# LXG domain-containing protein: a study guide to its antibody interface

The target is an LXG domain-containing protein from Enterococcus.

Target sequence: MLTDDLKKIIELLLKVNRLYENKIFDASEILELKENTEGMYTELSNLKNTINTLNSMESKDAEELVSSFVGLYSDLNMIIDNVTEVKEFLVQGFPNMERIYEEQTGKKLDS

Starting antibody, heavy and light variable domains, each numbered sequentially: VH: EVQLLESGGGLVQPGGSLRLSCAASGFKVRFRDMAWVRQAPGKGLEWVSLLSYEGGDTYYADSVKGRFTISRDNSKNTLFLQMNRLRVEDTAVYFCVRVRLGPSKSFALWGRGTLVTVSS VL: DIQMTQSPSTLSASVGDRVTMTCRASQTIIVDLAWYQQKPGKAPKLLIYQAFRLESGIPSRFSGSGSGTEFTLTISSLQPDDVATYYCQQYYSLPTFGLGTKVEIK

In silico complex, binder last:
């Protein structure tokens, strides 16, 4: 679900970039984002497996507990990595977005 | 193509200074954590310094703290390492590194390295 | 600083052998560990991150395991191209590296 939302966000940002004649984000920024978030499907599958293990836990098993918490830690780190990549991609577009706003409206964009 | 290219290495006397440059292409250094890692001849890897993109915080290994300064010039898309009061033990190949964003802070992108030799 | 201890310092094996090497942290790093391969005159190459996750483009004969303070890199079937020095590195705090394990073919 979260990974699906992130992919949708990327698709929509690229659609908006095309509407603005690719003046918000350049080709190298787009390529880097795609490369850095390529593993999202695998990460979604890993998290689902961790959730299933936790959900099916009915008895005390210290090895299963440790393995599940370590796995969850790693899965969440990967999700945060991908969210961070999308956020910083968006940040890279702000100077151009501000320029477009000023050109179209004649006003400065407030901070 | 995403690349890091170091320059500025060379021979310098103990007590001297040297500035290393790392030119980045294919991404903007402004939006990435960047680091320097060194390797003395025949020795292992040693982390030297890190520049955090958000807030511009700098971090240094104890062995170089107070002598080295990491910085960047966003208009040139270039990372720098200013090295002062150089010692013989600073002799190494110096690698420029891009750090992965977020908690998985591995060093996935490395430059070719530049050799610094500190010798009389 | 978190100290990283690698063993053995040198490892000799035949082509096709299963090879393992270890990395020990002086305190828990959970799974904030990377493994690198370095050939002479080249920059290190990332193999494994988060202790067990294979970097894109790395052959599947490489695998990592462990958590907490003890970690293992395994090459399931040693190839000639795997002759290199292997470093572990923690990123739980300010980065530190192990001293490396040099892998040779008999």
């Amino acid at each position: 679900m979260l990974t699906d939302d992130l992919k949708k966000i990327i698709e929509l940002l690229l659609k908006v970039n095309r509407l603005y004649e690719n003046k918000i984000f350049d080709a190298s920024e787009i390529l880097e984002l795609k490369e850095n978030t390529e593993g999202m499907y695998t990460e979604l599958s890993n998290l689902k497996n961790t959730i299933n293990t936790l959900n099916s836990m009915e008895s005390k098993d210290a090895e299963e507990l440790v393995s599940s918490f370590v796995g969850l830690y790693s899965d969440l780190n990967m999700i945060i990595d991908n969210v961070t990549e999308v956020k910083e991609f968006l940040v890279q577009g702000f100077p151009n977005m501000e320029r477009i706003y000023e050109e179209q409206t004649g006003k400065k964009l407030d901070s | 193509e995403v690349q890091l290219l170091e320059s500025g290495g060379g021979l310098v006397q103990p007590g001297g200074s040297l500035r290393l440059s790392c030119a980045a292409s294919g991404f903007k250094v402004r939006f990435r954590d960047m680091a320097w890692v060194r390797q003395a001849p025949g020795k292992g890897l040693e982390w030297v310094s890190l520049l955090s993109y958000e807030g511009g915080d700098t971090y240094y290994a104890d062995s170089v703290k107070g002598r080295f300064t990491i910085s960047r010039d966003n208009s040139k898309n270039t990372l720098f390492l200013q090295m002062n009061r150089l010692r013989v033990e600073d002799t190494a190949v110096y690698f420029c590194v891009r750090v992965r964003l977020g908690p998985s802070k591995s060093f996935a992108l490395w430059g070719r390295g530049t050799l610094v030799t500190v010798s009389s | 600083d978190i100290q990283m201890t690698q063993s053995p310092s040198t490892l000799s094996a035949s082509v096709g052998d299963r090879v393992t090497m270890t990395c020990r942290a002086s305190q828990t790093i959970i799974v904030d560990l990377a493994w690198y391969q370095q050939k002479p005159g080249k920059a290190p190459k990332l193999l494994i991150y988060q202790a067990f996750r294979l970097e894109s483009g790395i052959p599947s004969r490489f695998s990592g395991s462990g958590s907490g303070t003890e970690f293992t890199l395994t090459i399931s079937s040693l190839q000639p191209d795997d002759v290199a020095t292997y470093y572990c590195q923690q990123y739980y705090s300010l980065p530190t590296f192990g001293l490396g394990t040099k892998v040779e073919i008999k």

Every structure and binding effect described here is computed, not measured.

## Step 1: heavy-chain F27Y

What verdict would you give heavy-chain F27Y for binding the target?

Neutral; predicted binding is flat, and the starting design remains the baseline. F27, in CDR-H1, only grazes target E32, and Y27 does the same. The aromatic ring is kept, which probably explains the small effect. A nearby repulsion between heavy-chain E54 and target E88 disappears from the model, without visible benefit.

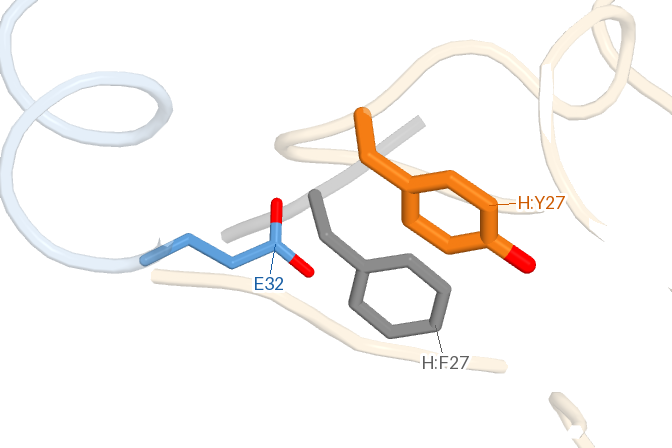
Heavy-chain F27Y near target E32, with the old side chain in gray, the new one in orange and the target's residues in blue. Throughout, dashed lines are the polar contacts of just the one model drawn; a bond that most other predictions lack is treated as absent in the text.

## Step 2: heavy-chain R32Y with heavy-chain S104R

Please excuse the basic question, but what do heavy-chain R32Y and S104R, made together, do to affinity for the target?

They reduce it, by a large predicted margin, so the baseline stands. In CDR-H1, R32 forms salt bridges with target E32 and E85; tyrosine has no positive charge to replace them. In CDR-H3, S104 hydrogen-bonds to target D81 through both backbone and side chain. Neither new residue can be placed reliably, and the pair doesn't show which change costs more.

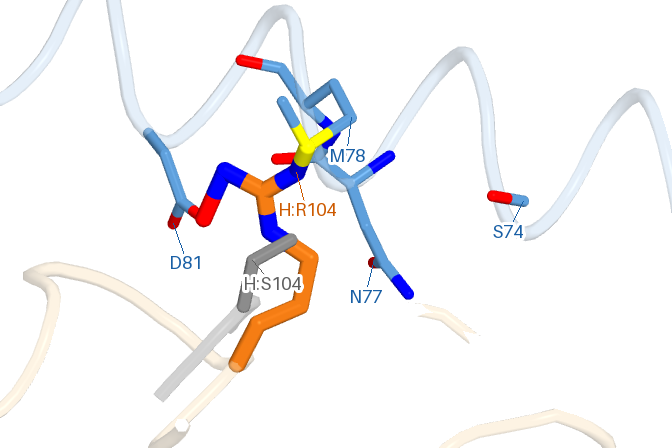
Heavy-chain S104R near target S74, N77, M78 and D81.

## Step 3: heavy-chain F27Y with light-chain R53S

I'd welcome your opinion: do heavy-chain F27Y and light-chain R53S together push the binder's affinity up or down?

Down, according to the prediction, and the baseline is kept. In CDR-L2, R53 hydrogen-bonds to target S74, forms a salt bridge with D75 and lies against M78. S53 keeps only a marginal touch on M78, although light-chain Q50 now rests there too. Since F27Y alone is neutral, the loss probably comes mostly from R53S, which removes a long, charged side chain.

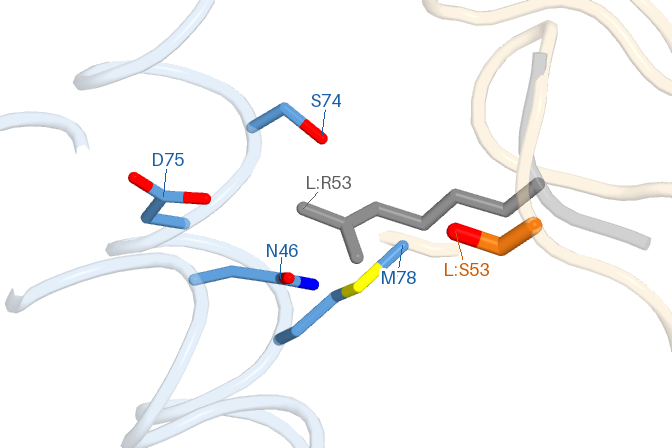
Light-chain R53S near target N46, S74, D75 and M78.

## Step 4: heavy-chain P103Y with light-chain V31F

Is the interaction with the target likely to be reinforced by heavy-chain P103Y plus light-chain V31F?

No, it is likely undermined, with a large predicted loss; the baseline doesn't move. P103, in CDR-H3, sits against target N77 and I80, while V31, in CDR-L1, covers V70 and Y73. Both replacements are bulky aromatics whose positions the model leaves uncertain. Their size may be a problem, but the two effects can't be separated.

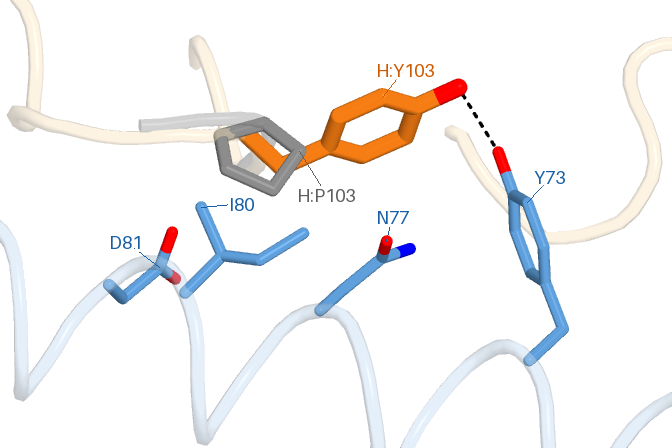
Heavy-chain P103Y near target Y73, N77, I80 and D81.

## Step 5: heavy-chain R32N with heavy-chain P103I

Will the target be bound less tightly after heavy-chain R32N and P103I?

Yes, less tightly, by prediction, and the baseline is unchanged. R32 again gives up its salt bridges to target E32 and E85, and asparagine is shorter and uncharged. P103 gives way to a larger hydrophobic residue beside N77 and I80. Neither newcomer has a dependable modelled position, so the loss belongs to the pair.

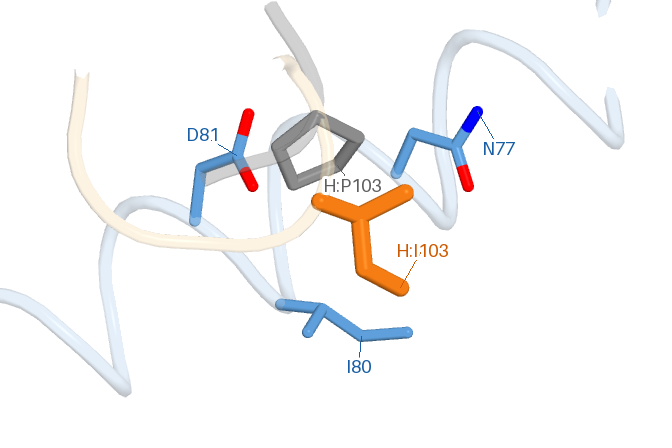
Heavy-chain P103I near target N77, I80 and D81.

## Step 6: heavy-chain K28Y with light-chain D32W

Do heavy-chain K28Y and light-chain D32W leave binding intact?

No, they are predicted to impair it badly, and the baseline holds. K28, in CDR-H1, makes a salt bridge with target E29, which neutral tyrosine cannot do. D32, in CDR-L1, hydrogen-bonds to and lies against target Y73; tryptophan is far larger and lacks the acid group. The modelled contacts of both new residues are unclear, as is each one's share of the damage.

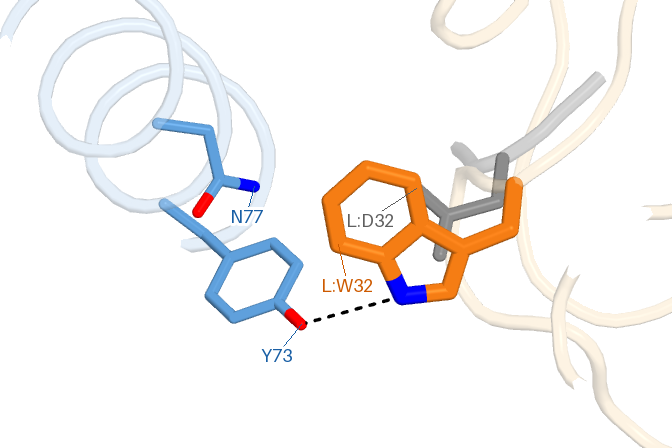
Light-chain D32W near target Y73 and N77.

## Step 7: heavy-chain P103T with heavy-chain A108R

What verdict would you give heavy-chain P103T and A108R for binding the target?

Favourable; predicted binding goes up, and this pair becomes the new baseline. T103 still rests on target N77 and I80, and adds hydrogen bonds to N77's backbone and to D81. R108, also in CDR-H3, reaches target N36, where A108 had no steady contact. Hydrogen bonds from heavy-chain S104's side chain to D81 and from light-chain Q50 to N77 are lost. The added polar contacts may outweigh these, but neither change is isolated.

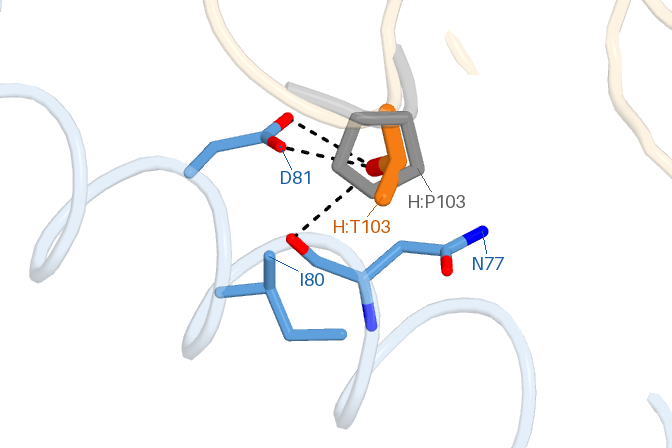
Heavy-chain P103T near target N77, I80 and D81.

## Step 8: light-chain V31T

Please excuse the basic question, but what does light-chain V31T do to affinity for the target?

It raises it, by prediction, and the change is carried into the baseline. V31 lies against target Y73; T31 has only light contact with V70, Y73 and S74. Meanwhile heavy-chain S104 regains its side-chain hydrogen bond to D81. That distant gain is hard to tie to this change, so the contacts don't really explain the improvement.

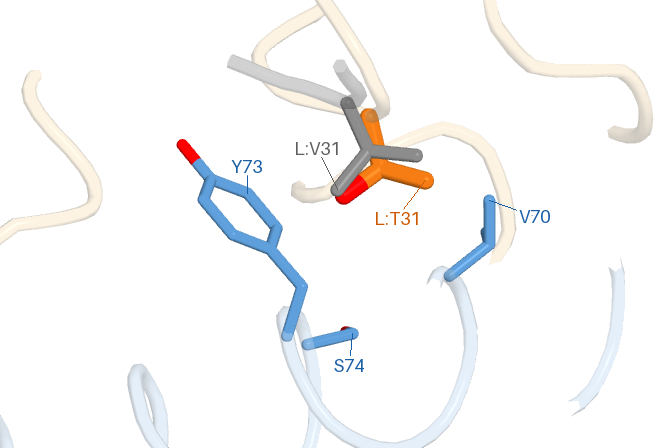
Light-chain V31T near target V70, Y73 and S74.

## Step 9: heavy-chain S104K with light-chain D32R

I'd welcome your opinion on whether heavy-chain S104K and light-chain D32R push the affinity of the binder up or down.

Down, and far down, in the prediction; the baseline stays put. S104 holds target D81 through backbone and side-chain hydrogen bonds, and D32 engages Y73. Both become long, basic residues with no trustworthy modelled position. A positive charge near D81 might sound attractive, yet small S104 probably fits better. The pair leaves the blame shared.

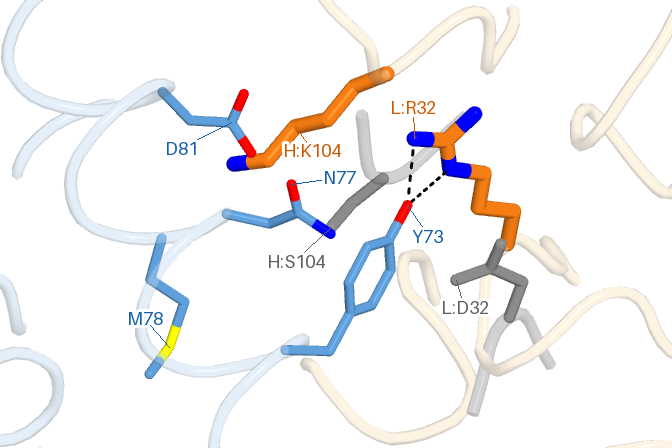
Heavy-chain S104K and light-chain D32R near target Y73, N77, M78 and D81.

## Step 10: heavy-chain R32Q

Is the interaction with the target likely to be reinforced by heavy-chain R32Q?

No, it is likely undermined, and the baseline remains. This change stands alone, so the predicted loss is its own. R32 bridges target E32 and E85, while Q32 has no steady contact. Losing the positive charge is the likely reason. Salt bridging from heavy-chain R100 to D81 and a hydrogen bond from light-chain Y49 to E43 also vanish.

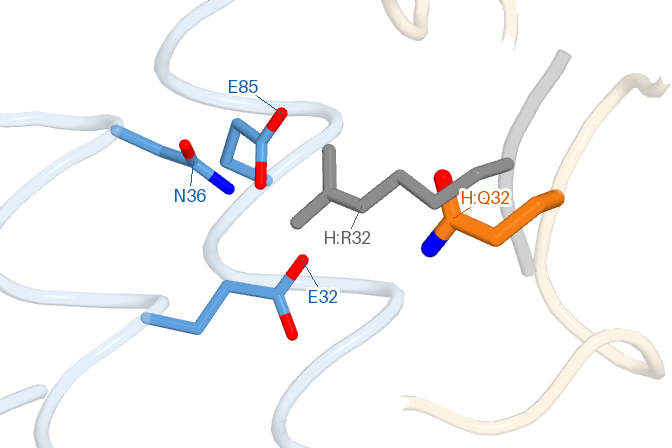
Heavy-chain R32Q near target E32, N36 and E85.

## Step 11: light-chain I30F

Will the target be bound less tightly after light-chain I30F?

Yes, less tightly, by prediction, so the baseline is retained. I30, in CDR-L1, lies against target Y73, and so does F30. Light-chain R53 even gains contacts with S74, but heavy-chain R100 loses D81 and light-chain Y49 loses E43. The larger ring may disturb the fit, though the local contacts alone don't show it.

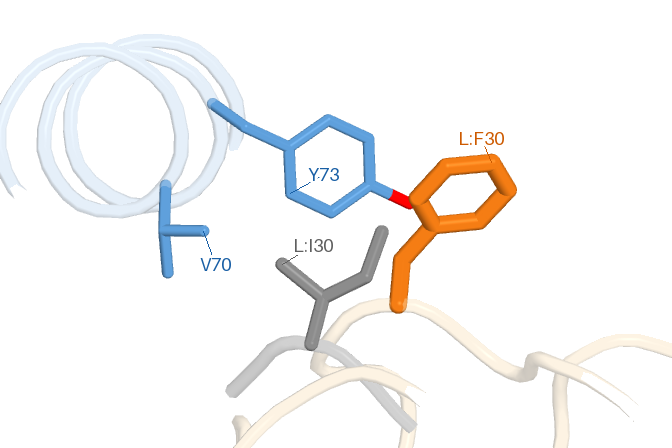
Light-chain I30F near target V70 and Y73.

## Step 12: heavy-chain R32V with heavy-chain T103S

Do heavy-chain R32V and T103S leave binding intact?

No, they are predicted to impair it severely, and the baseline is kept. V32 has no steady target contact in place of R32's two salt bridges. S103 keeps hydrogen bonds to target N77 and D81 but no longer rests on I80. Heavy-chain K28 also loses E29. Losing R32's charge is a likely contributor, but the split between the changes is unknown.

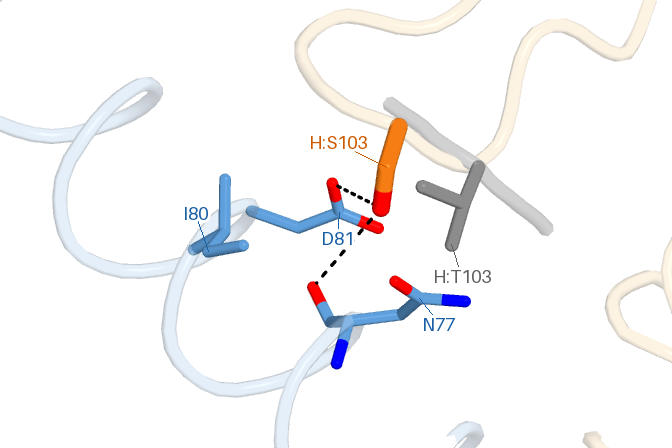
Heavy-chain T103S near target N77, I80 and D81.

## Step 13: heavy-chain S104D with light-chain R53M

What verdict would you give heavy-chain S104D and light-chain R53M for binding the target?

Unfavourable; predicted binding goes down, and the baseline stands. D104 keeps the backbone hydrogen bond to target D81 but brings a second negative charge beside it. M53 still touches E43 and M78, yet R53's hydrogen bonds and its salt bridge with D75 are gone. Unfavourable charge at one site and lost charge at the other could both contribute.

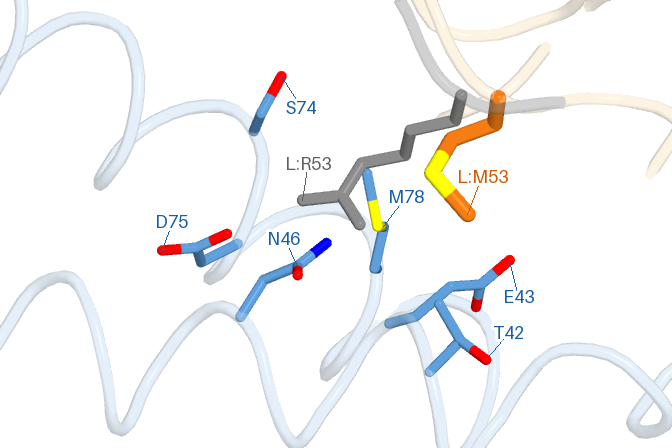
Light-chain R53M near target T42, E43, N46, S74, D75 and M78.

## Step 14: heavy-chain L101R

Please excuse the basic question, but what does heavy-chain L101R do to affinity for the target?

It leaves it about the same, by prediction, and the baseline isn't replaced. L101, in CDR-H3, lies against target T84, E85 and E88. R101 keeps E85 and E88 and adds a salt bridge with E85. However, R32 loses its own bridge to E85, K28 loses E29 and R100 loses D81, so the new attraction may simply be offset.

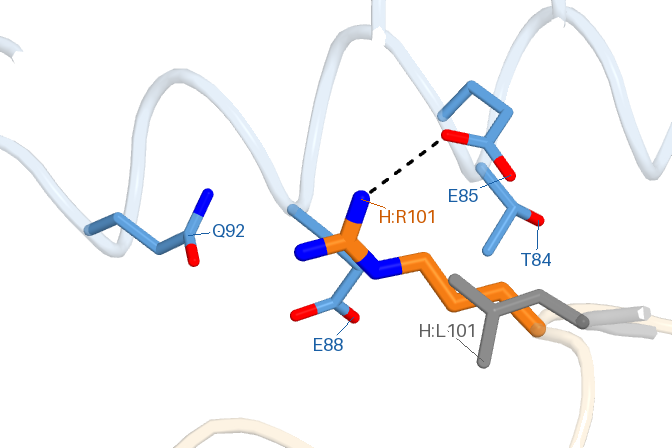
Heavy-chain L101R near target T84, E85, E88 and Q92.

## Step 15: light-chain D32P

I'd welcome your opinion on whether light-chain D32P pushes the affinity of the binder up or down.

Down, the prediction says, and the baseline is unaltered. P32 still lies against target Y73, but D32's hydrogen bond to that tyrosine is lost. Because nothing else changes, the loss belongs to this substitution; the missing polar group is a plausible cause.

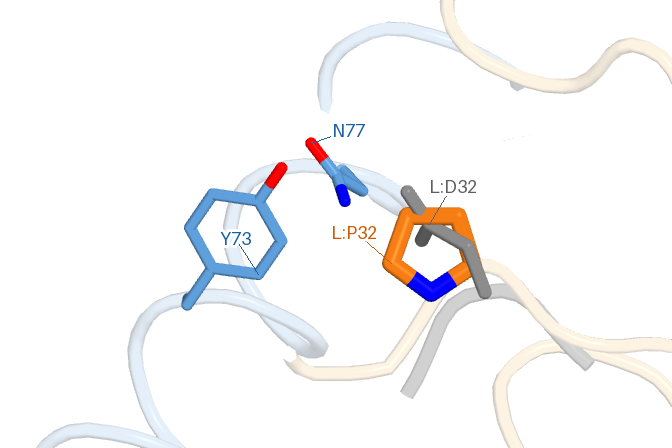
Light-chain D32P near target Y73 and N77.

## Step 16: heavy-chain F31R with light-chain Y92F

Is the interaction with the target likely to be reinforced by heavy-chain F31R and light-chain Y92F?

Yes, it is likely reinforced, and the pair enters the baseline. In CDR-H1, F31 lies against target Q92; R31 covers V91 and Q92 and gains a salt bridge with E88. In CDR-L3, residue 92 grazes Y73 before and after. The new charge pairing is the clearest contact gain, but Y92F isn't tested separately.

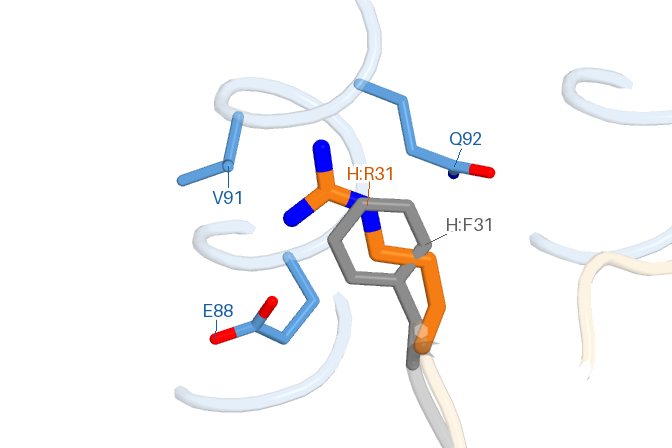
Heavy-chain F31R near target E88, V91 and Q92.

## Step 17: heavy-chain R32Q with heavy-chain L101R

Will the target be bound less tightly after heavy-chain R32Q and L101R?

Yes, less tightly, by prediction, and the baseline keeps its place. Q32 manages a hydrogen bond to target E32, while R101 forms salt bridges with E32 and E85. Even so, R98 loses N36 and R100 loses E43. A basic residue at 101 apparently doesn't make up for losing the one at 32.

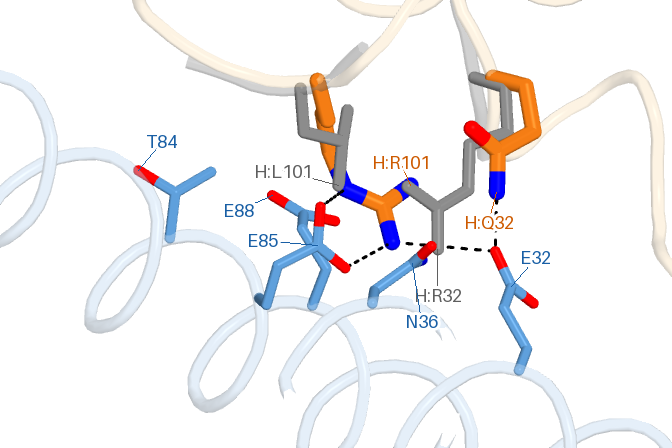
Heavy-chain L101R and R32Q near target E32, N36, T84, E85 and E88.

## The final design

The best design is the baseline from step 16. It carries heavy-chain F31R, P103T and A108R with light-chain V31T and Y92F, and is predicted to bind far better than the start. Its modelled interface is only moderately certain.

Final antibody, heavy and light variable domains: VH: EVQLLESGGGLVQPGGSLRLSCAASGFKVRRRDMAWVRQAPGKGLEWVSLLSYEGGDTYYADSVKGRFTISRDNSKNTLFLQMNRLRVEDTAVYFCVRVRLGTSKSFRLWGRGTLVTVSS VL: DIQMTQSPSTLSASVGDRVTMTCRASQTIITDLAWYQQKPGKAPKLLIYQAFRLESGIPSRFSGSGSGTEFTLTISSLQPDDVATYYCQQYFSLPTFGLGTKVEIK

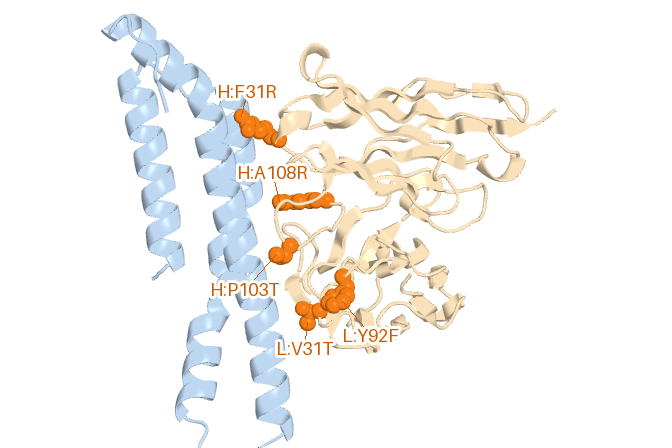
The whole final complex, with the target in pale blue, the binder in pale orange and the side chains that differ from the start as orange spheres.

## What this target wants from a binder

The predictions favor basic side chains facing the target's acidic helices. Heavy-chain R32 is the firmest example: Q32 alone is worse, and Y, N and V all appear in losing pairs. R31 opposite target E88 looks helpful, though it arrives with Y92F. More charge isn't automatically better, since L101R is neutral.

Near target D81, the predictions favor small, neutral, polar residues: S104, and T103 with its added hydrogen bonds. R, K and D at 104, and Y and I at 103, all fall in losing pairs, so that advice is provisional. R108 shares its gain with T103.

On the light chain, keep D32 for target Y73; P32 alone is worse, and W and R fail in company. Keep R53 for S74 and D75, since S and M both accompany losses. I30 is preferred to F30, and T31 to V31, while F31 appears only in a losing pair. Overall, avoid removing a well-paired charge, placing an acid beside D81, or adding bulk where a small residue already fits.